# A nanobody against a DUF4258 protein: reading the interface one mutant at a time

The target is a DUF4258 domain-containing protein from Oceanithermus sp., and the sequence shown may be only one domain of it. DUF stands for "domain of unknown function".

Target sequence: MTRTVKIRYTKHALRRMRERKISKGQVALALREPDHLYRDMGLQVAERKTDRGNILRVYFREENGVETVVLVITVYRTRRWGKGRMKR

The site is a mixed surface. Strand residues D35, H36, L37, Y38 and R39 run through it, with F60, E62 and V70 on neighboring strands, A30 to R32 on a helix, and loop residues such as V5, P34 and W81 around them. It offers greasy patches, charges of both signs and exposed backbone.

The binder is a nanobody, a single antibody domain that makes contact mainly through three loops, CDR1, CDR2 and CDR3.

Starting binder sequence: QVQLAESGGGLVQAGGSLRLSCAASGRTSDLGYMGWFRQAPGKERDFVAGIFLSERVIYYADSVKGRFTITRDNYKNTLYLQMDSLKPEDTAVYYCKGLQLGRGPGSGGAVWGQGTLVTVSS

Co-folded model of the target and the binder:
Amino acid sequence: MTRTVKIRYTKHALRRMRERKISKGQVALALREPDHLYRDMGLQVAERKTDRGNILRVYFREENGVETVVLVITVYRTRRWGKGRMKR
Amino acid sequence: QVQLAESGGGLVQAGGSLRLSCAASGRTSDLGYMGWFRQAPGKERDFVAGIFLSERVIYYADSVKGRFTITRDNYKNTLYLQMDSLKPEDTAVYYCKGLQLGRGPGSGGAVWGQGTLVTVSS
């Protein structure tokens, strides 16, 4: 039986997504089909190039429990893979 | 630094099963995500299934849920795709993708295998 991954968002992540016009669908896609994956500040980071040529950067961690949960901590866009600073 | 090699493709009748393998070699301890993608003739490469290092975060494309199962054997550094109840629409070249786990922005990156052909006859 295939398990369903649940995506949860912090209040901070939801606020940034609203301000930056980032949809839950875009975040789910970046987590499902990342182009880059790395660790930063104790979190995992998934990056995916968007159709507009910028990069969506998703900071997340996995939470253990009855369900498998991915908690999204923050999200933002950047212009290049090797550029940009950690955004809060 | 990491090489991926797919195998297990072939010709099968609709309703049949195949198991694909993706053997990883080189610096495999850095693989934090692996996935299967497929490309039918004349179409773009589509996501099939992906699995994170924890093996708890697993994604499937809607078109394959309930029929395909992705698993990862870290001891053998091999990714598997069990494909059951195959349909002619599953005909494609199947590619294995690995993401090296980087240490910061702009590090890490995708490695792809050469592909293995799956043909499902009606």
């Amino acid at each position: 039986m295939t398990r369903t991954v649940k995506i949860r968002y912090t209040k901070h992540a939801l606020r940034r997504m609203r301000e930056r016009k980032i949809s839950k669908g875009q975040v789910a896609l970046a987590l499902r089909e990342p182009d880059h994956l790395y660790r930063d500040m104790g979190l995992q980071v998934a990056e995916r190039k968007t159709d507009r040529g910028n990069i969506l950067r998703v900071y997340f961690r996995e939470e253990n429990g009855v369900e498998t949960v991915v908690l999204v901590i923050t999200v933002y866009r950047t212009r290049r893979w090797g550029k940009g600073r950690m955004k809060r | 630094q990491v090489q991926l090699a797919e195998s297990g493709g072939g010709l099968v009748q609709a309703g049949g099963s195949l198991r694909l393998s993706c053997a990883a070699s080189g610096r495999t301890s850095d693989l934090g995500y692996m996935g299967w993608f497929r490309q039918a003739p004349g179409k773009e490469r589509d996501f099939v299934a992906g699995i994170f290092l924890s093996e708890r975060v697993i994604y499937y494309a809607d078109s394959v849920k309930g029929r395909f199962t992705i698993t990862r054997d870290n001891y053998k550094n091999t990714l598997y795709l069990q494909m059951d109840s195959l349909k002619p629409e599953d005909t494609a070249v199947y590619y294995c993708k690995g993401l090296q786990l980087g240490r910061g922005p702009g590090s890490g990156g995708a490695v792809w295998g050469q592909g293995t052909l799956v043909t499902v006859s009606s």

Numbering is sequential along each chain, not an antibody scheme. The structures and binding effects described here are plausible, but all are computed predictions and none is a measurement.

In the starting model, binder residues Y33, F47 and Y59 cover the target's R32 region. F52, S54 and V57 in CDR2 face L37, F60, E62 and V70. In CDR3, K97, L99, L101 and G102 follow the target from P34 to R39. Each mutant below is compared with the template, meaning the best design so far.

## The CDR2 loop, positions 54 to 57

What happens if V57, a small greasy residue in CDR2, becomes a large aromatic one, V57->W?

Result: the calculation strongly disfavors it, and the template stays. V57 packs against the target's V5, E62 and V70. With W57 the model finds no placement it can trust, so the new contacts are unknown. The likely problem is size: tryptophan is far bulkier than valine.

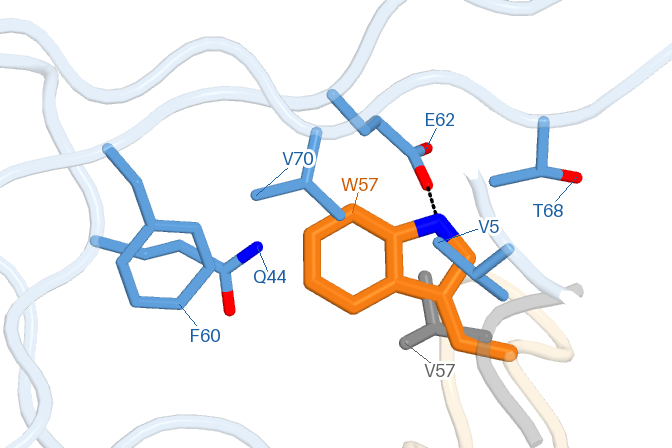
V57->W in close-up, with the old side chain gray, the new one orange and target residues V5, Q44, F60, E62, T68 and V70 blue. In every panel, a dashed line is a polar contact in that particular model; a bond that most other predictions lack is treated as absent in the text.

What if the neighboring long, charged side chain is removed, R56->G?

Result: the mutant scores level with the template, which is kept. R56 makes only fleeting contact with the target's V5, E62, N64 and T68, so little is lost with it. Nearby, binder E55 now packs on E62 and bonds through its backbone to N64, and V57 gains a backbone hydrogen bond to E62, while S54 gives up its own bond to E62. These changes may roughly cancel.

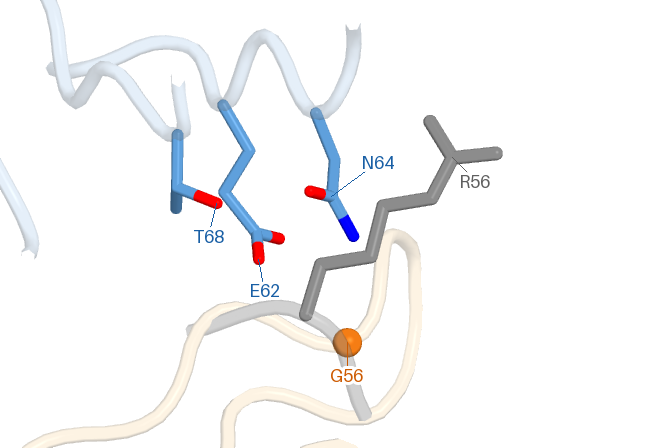
R56->G in close-up, with target residues E62, N64 and T68.

Does CDR2 need the small polar side chain at position 54, or will S54->G do?

Result: this one scores below the template, which is unchanged. S54 hydrogen-bonds to the target's E62. G54 has no side chain to do so and keeps no lasting contact, which probably accounts for the drop.

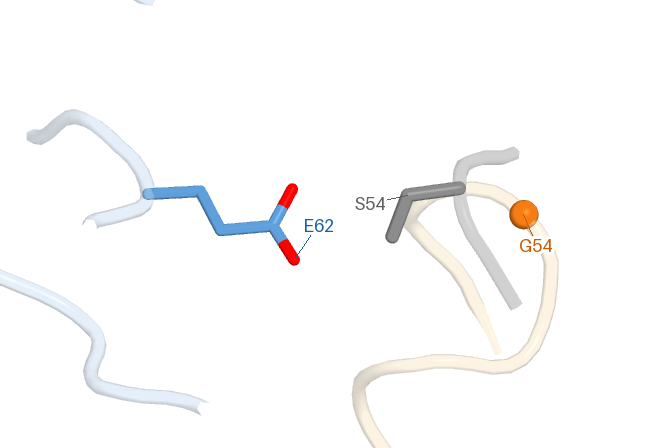
S54->G in close-up, with target residue E62.

## CDR3 and its CDR2 neighbors

L99 sits in CDR3. Can a ring with a hydroxyl group replace its greasy side chain, L99->Y?

Result: the mutant scores far below the template, which stays in place. L99 packs on the target's P34, D35, H36 and L37, and for Y99 no reliable placement emerges. One plausible reason is that the hydroxyl brings polarity to a position filled by a purely greasy side chain.

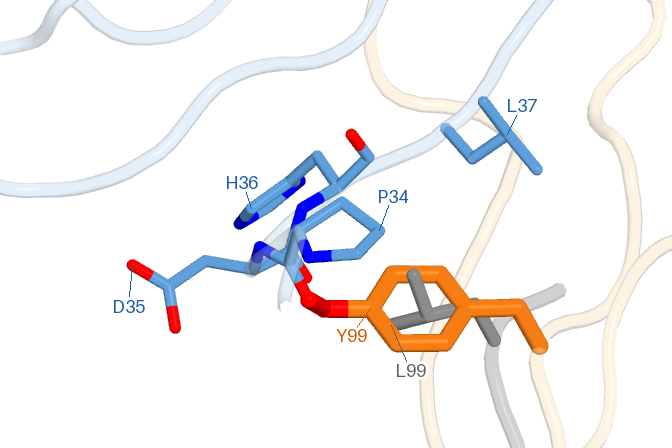
L99->Y in close-up, with target residues P34, D35, H36 and L37.

Back in CDR2, what does a rigid residue do at position 54, S54->P?

Result: strongly disfavored by the calculation, so the template is retained. The side-chain hydrogen bond from S54 to the target's E62 is one that proline cannot make, and the modelled complex is no longer dependable. Proline's stiffness may add to the cost, since glycine, which also lacks the bond, falls less far.

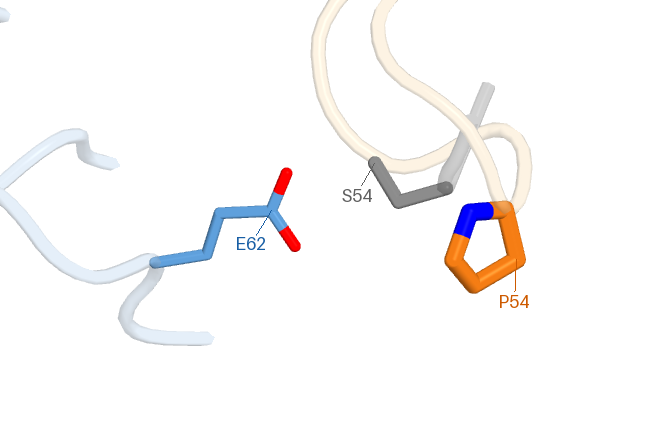
S54->P in close-up, with target residue E62.

Does the positive charge at position 103 in CDR3 matter, R103->Q?

Result: there is no real change in score, and the template is not replaced. Both R103 and Q103 only graze the target's Y38 and R39. G108 of the binder gains a backbone-to-backbone hydrogen bond with L37, without a visible benefit. A side chain with so little contact probably has little to lose.

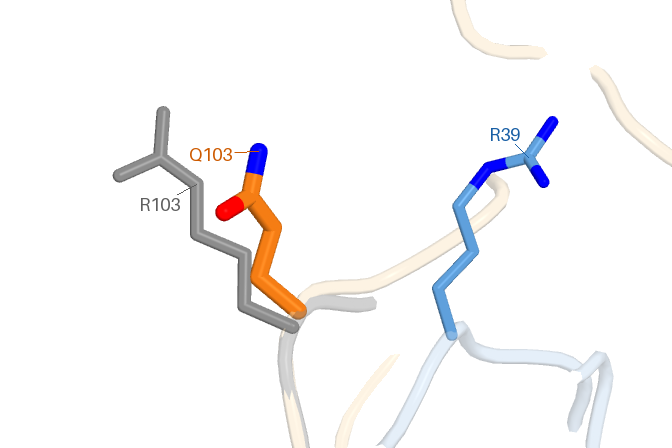
R103->Q in close-up, with target residue R39.

What if two positions change together, Y59->D in CDR2 and G102->W in CDR3?

Result: the pair scores far below the template, which carries on. Y59 packs on the target's V5, L31 and R32, while G102 pairs backbone to backbone with L37 and R39. Neither new residue can be placed with confidence. Losing an aromatic ring and adding a bulky one could each do harm, but the pair cannot say which matters more.

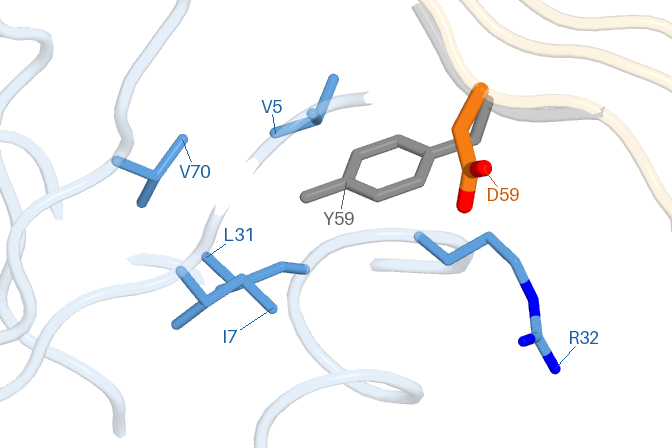
Y59->D, the variant laid onto the earlier design's pose, with target residues V5, I7, L31, R32 and V70.

## Position 52 and the CDR3 tip

What follows from trading an aromatic ring for a small polar group in CDR2, F52->N, along with G106->A in CDR3?

Result: the calculation favors this pair, and the mutant becomes the template. That is not obvious from position 52, where F52 packs on the target's L37 and F60 and N52 holds nothing steadily. A106 has no lasting contact either. The binder shifts, however: G104 gains a backbone hydrogen bond to H36, and P105 leaves Y38 to pack on H36 and W81. L99 loses L37, and S107 loses its backbone bond to H36. The new CDR3 contacts may compensate, but the two substitutions are not separated.

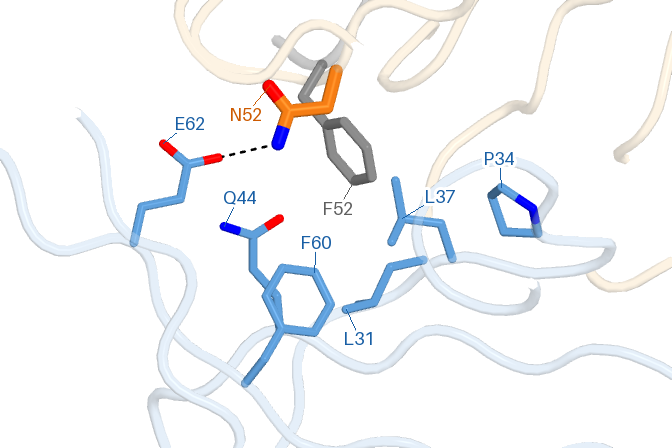
F52->N in close-up, with target residues L31, P34, L37, Q44, F60 and E62.

How does the interface respond to a long positive side chain in CDR2 and a trimmed one in CDR3, V57->R plus L101->A?

Result: far below the template, which remains. V57 packs on the target's V5, E62 and V70, and L101 on L37. In the mutant the binder sits differently, with R57 against G84 and A101 touching nothing steadily. Two greasy contacts disappear together, which probably hurts, though the share of each is unknown.

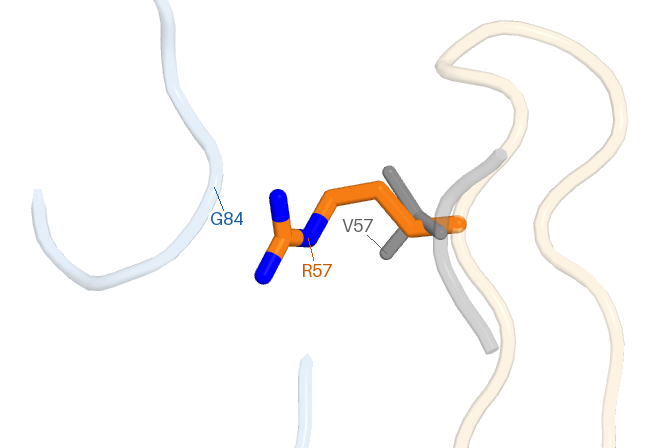
V57->R, the old binder laid onto the new pose, with target residue G84.

What does reversing a charge in CDR3 do, K97->E?

Result: the calculation strongly disfavors it, and the template holds. The K97 side chain hydrogen-bonds to the backbone of the target's P34, next to the acidic D35. No trustworthy arrangement appears for E97. A negative charge placed near another negative charge is the likely trouble.

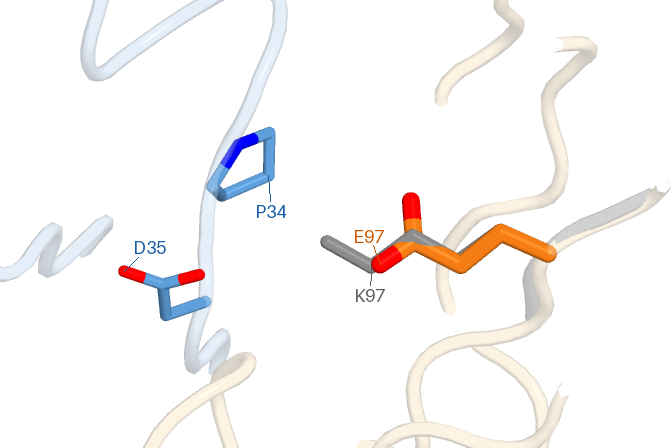
K97->E, the variant laid onto the earlier design's pose, with target residues P34 and D35.

## The center of CDR2

Position 52 now holds asparagine. What does a ring with a hydroxyl bring there, N52->Y?

Result: this mutant scores above the template and replaces it. N52 had no steady contact. The Y52 side chain hydrogen-bonds to the backbone of the target's L31 and packs on L31, L37 and F60. The binder shifts, so that R56 forms a salt bridge with E62 and a backbone hydrogen bond to T68, and L99 regains L37. The contacts of G104 and P105 with H36 are lost. Tyrosine probably suits the spot because it is both aromatic and able to hydrogen-bond.

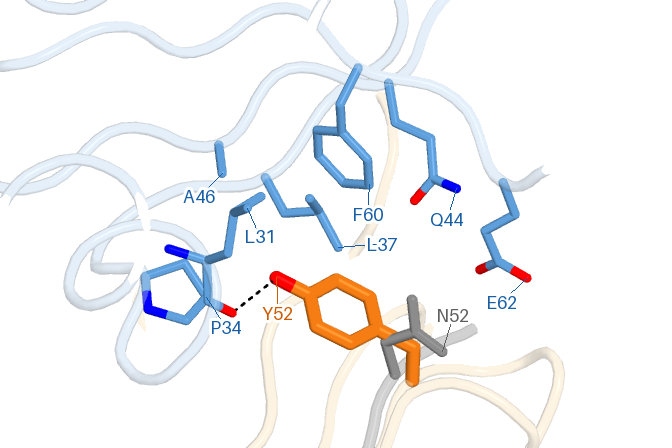
N52->Y in close-up, with target residues L31, P34, L37, Q44, A46, F60 and E62.

Can a flexible greasy chain stand in for that ring, Y52->M, with R103->A in CDR3?

Result: the pair scores below the template, which is kept. M52 still packs on the target's L31, L37 and F60, and adds P34, but the hydrogen bond to L31 is gone. A103 packs on M86, L53 picks up Q44 and F60, and P105 reaches H36. The missing hydrogen bond may outweigh these gains, though the joint change leaves that unproven.

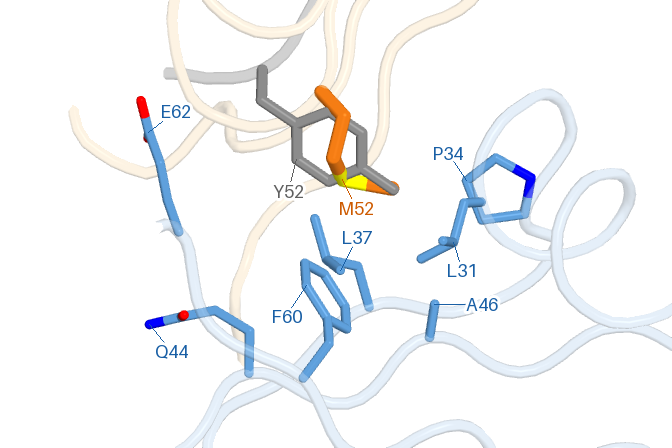
Y52->M in close-up, with target residues L31, P34, L37, Q44, A46, F60 and E62.

What about V57->P in CDR2 with L99->F in CDR3?

Result: disfavored by the calculation, so the template does not change. F99 keeps all of L99's target contacts, P34 through L37. P57 packs on T68 and V70 but no longer on V5 or E62, and R56 loses both its salt bridge with E62 and its backbone bond to T68. New contacts from Y52 and S54 to E62, and from L101 to Q44, do not make up the difference. The CDR2 losses look the likelier cause, but the substitutions were made together.

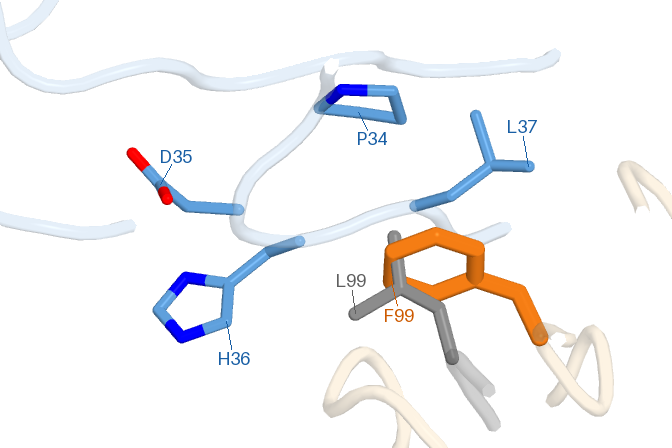
L99->F in close-up, with target residues P34, D35, H36 and L37.

What if both CDR2 tyrosines become smaller polar residues, Y52->N plus Y59->H?

Result: the mutant lands far below the template, which survives. Y52 bonds to the backbone of the target's L31 and packs on L31, L37 and F60, while Y59 packs on V5, L31 and R32. Neither replacement gets a believable position in the model. Reduced greasy surface is a reasonable explanation, shared between the two.

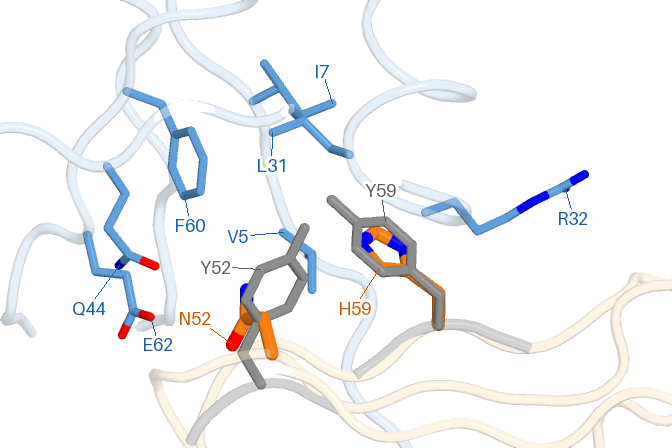
Y52->N and Y59->H, the variant laid onto the earlier design's pose, with target residues V5, I7, L31, R32, Q44, F60 and E62.

With Y52 in place, what does R56->G do?

Result: the calculation favors it, and the mutant becomes the template. On paper R56 has much to lose: a salt bridge with the target's E62, a hydrogen bond to N64 and a backbone one to T68. G56 holds none of them. In exchange, S54 moves its hydrogen bond from E62 to R39, E55 packs on E62 and V57 adds T68, while L101 lets go of Y38. The contact list alone does not explain the gain; perhaps the smaller residue lets its neighbors settle better.

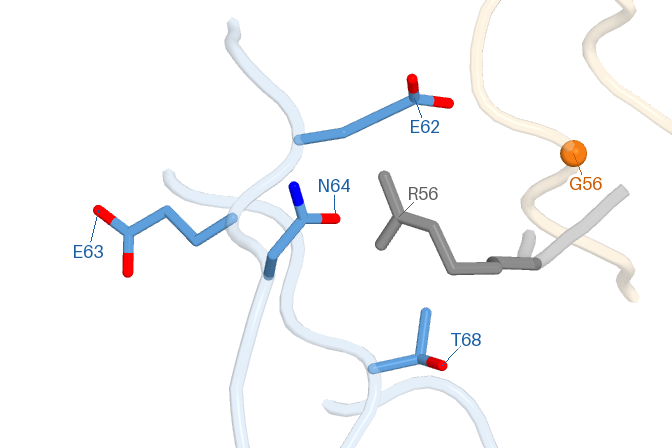
R56->G in close-up, with target residues E62, E63, N64 and T68.

## CDR1, the CDR3 backbone and position 57

Can small polar side chains replace two glycines, G32->N in CDR1 and G102->S in CDR3?

Result: this pair scores below the template, which is unchanged. N32 does gain contacts, packing on the target's L37 and hydrogen-bonding to Q44. S102, however, loses the backbone pairing with L37, and the links from S54 to R39 and from K97 to D35 vanish, while L101 packs on Y38. The lost bonds probably cost more than N32 brings, but neither substitution can be blamed alone.

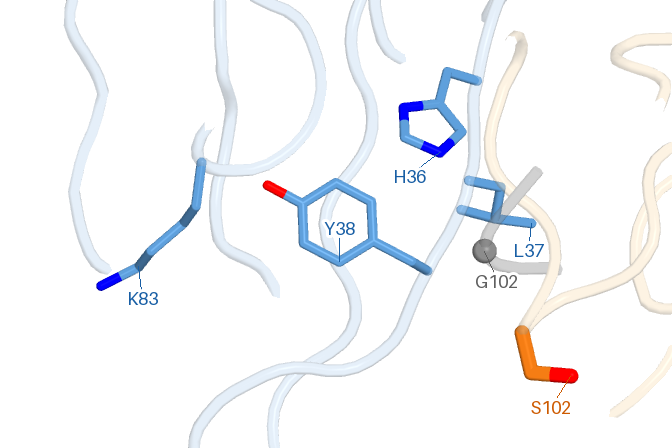
G102->S in close-up, with target residues H36, L37, Y38 and K83.

Would a longer, still greasy side chain serve in CDR2, V57->M?

Result: below the template, which stands. M57 packs on the same target residues as V57, namely V5, E62, T68 and V70. The losses lie elsewhere: S54 drops its hydrogen bond to R39 and K97 its salt bridge with D35, with only L101 packing on Y38 in return. The longer side chain may disturb its surroundings even while its own contacts survive.

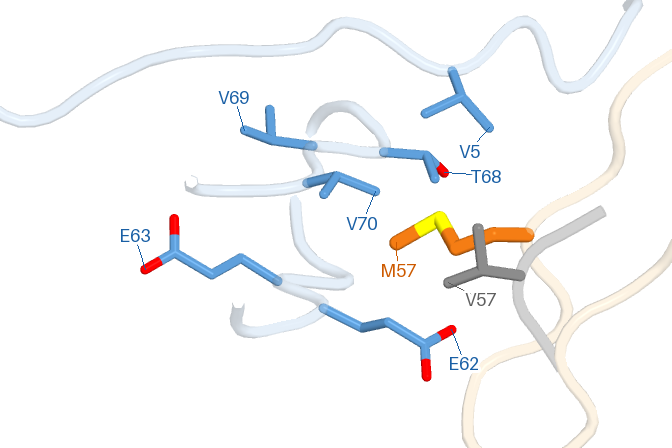
V57->M in close-up, with target residues V5, E62, E63, T68, V69 and V70.

## The whole interface

The best design overall is the template that came out of R56->G made with Y52 present. It differs from the start by F52->Y, G106->A and R56->G, scores far above it, and has a confident predicted interface.

Final binder sequence: QVQLAESGGGLVQAGGSLRLSCAASGRTSDLGYMGWFRQAPGKERDFVAGIYLSEGVIYYADSVKGRFTITRDNYKNTLYLQMDSLKPEDTAVYYCKGLQLGRGPASGGAVWGQGTLVTVSS

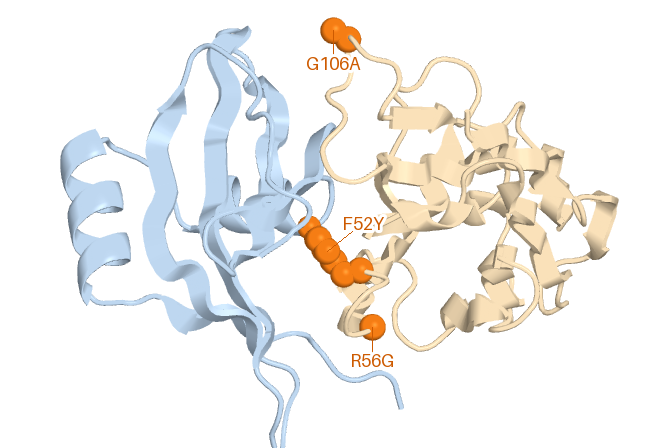
The whole final complex, target pale blue and binder pale orange, with the side chains that differ from the start as orange spheres.

## What this target wants from a binder

The predictions favor a greasy, partly aromatic CDR2 against the target's L31, L37, F60 and V5. Position 52 does best as tyrosine, which packs and hydrogen-bonds, although it was never compared directly with the original phenylalanine. Position 59 appears to want its tyrosine, but both replacements came with a partner. Position 57 favors valine: tryptophan and methionine each lower the score alone, and arginine and proline do so in company.

Position 54 favors serine, whose hydrogen bond can go to the target's E62 or R39; glycine is worse and proline much worse. Position 56 depends on context, with glycine neutral in the first template and helpful once Y52 is present.

In CDR3, position 97 calls for a positive charge near D35, and a negative one is best avoided. Position 99 favors leucine over tyrosine; phenylalanine keeps the contacts, but its own effect is unresolved. Keeping L101 greasy and G102 as glycine, which pairs with L37 through its backbone, is the cautious choice, since changes there were tested only in pairs. Position 103 tolerates glutamine and matters little.

Above all, the predictions advise against bulk at 57, proline at 54 and reversed charge at 97. They also warn against counting contacts: R56 gave up a salt bridge, and the predicted binding still improved.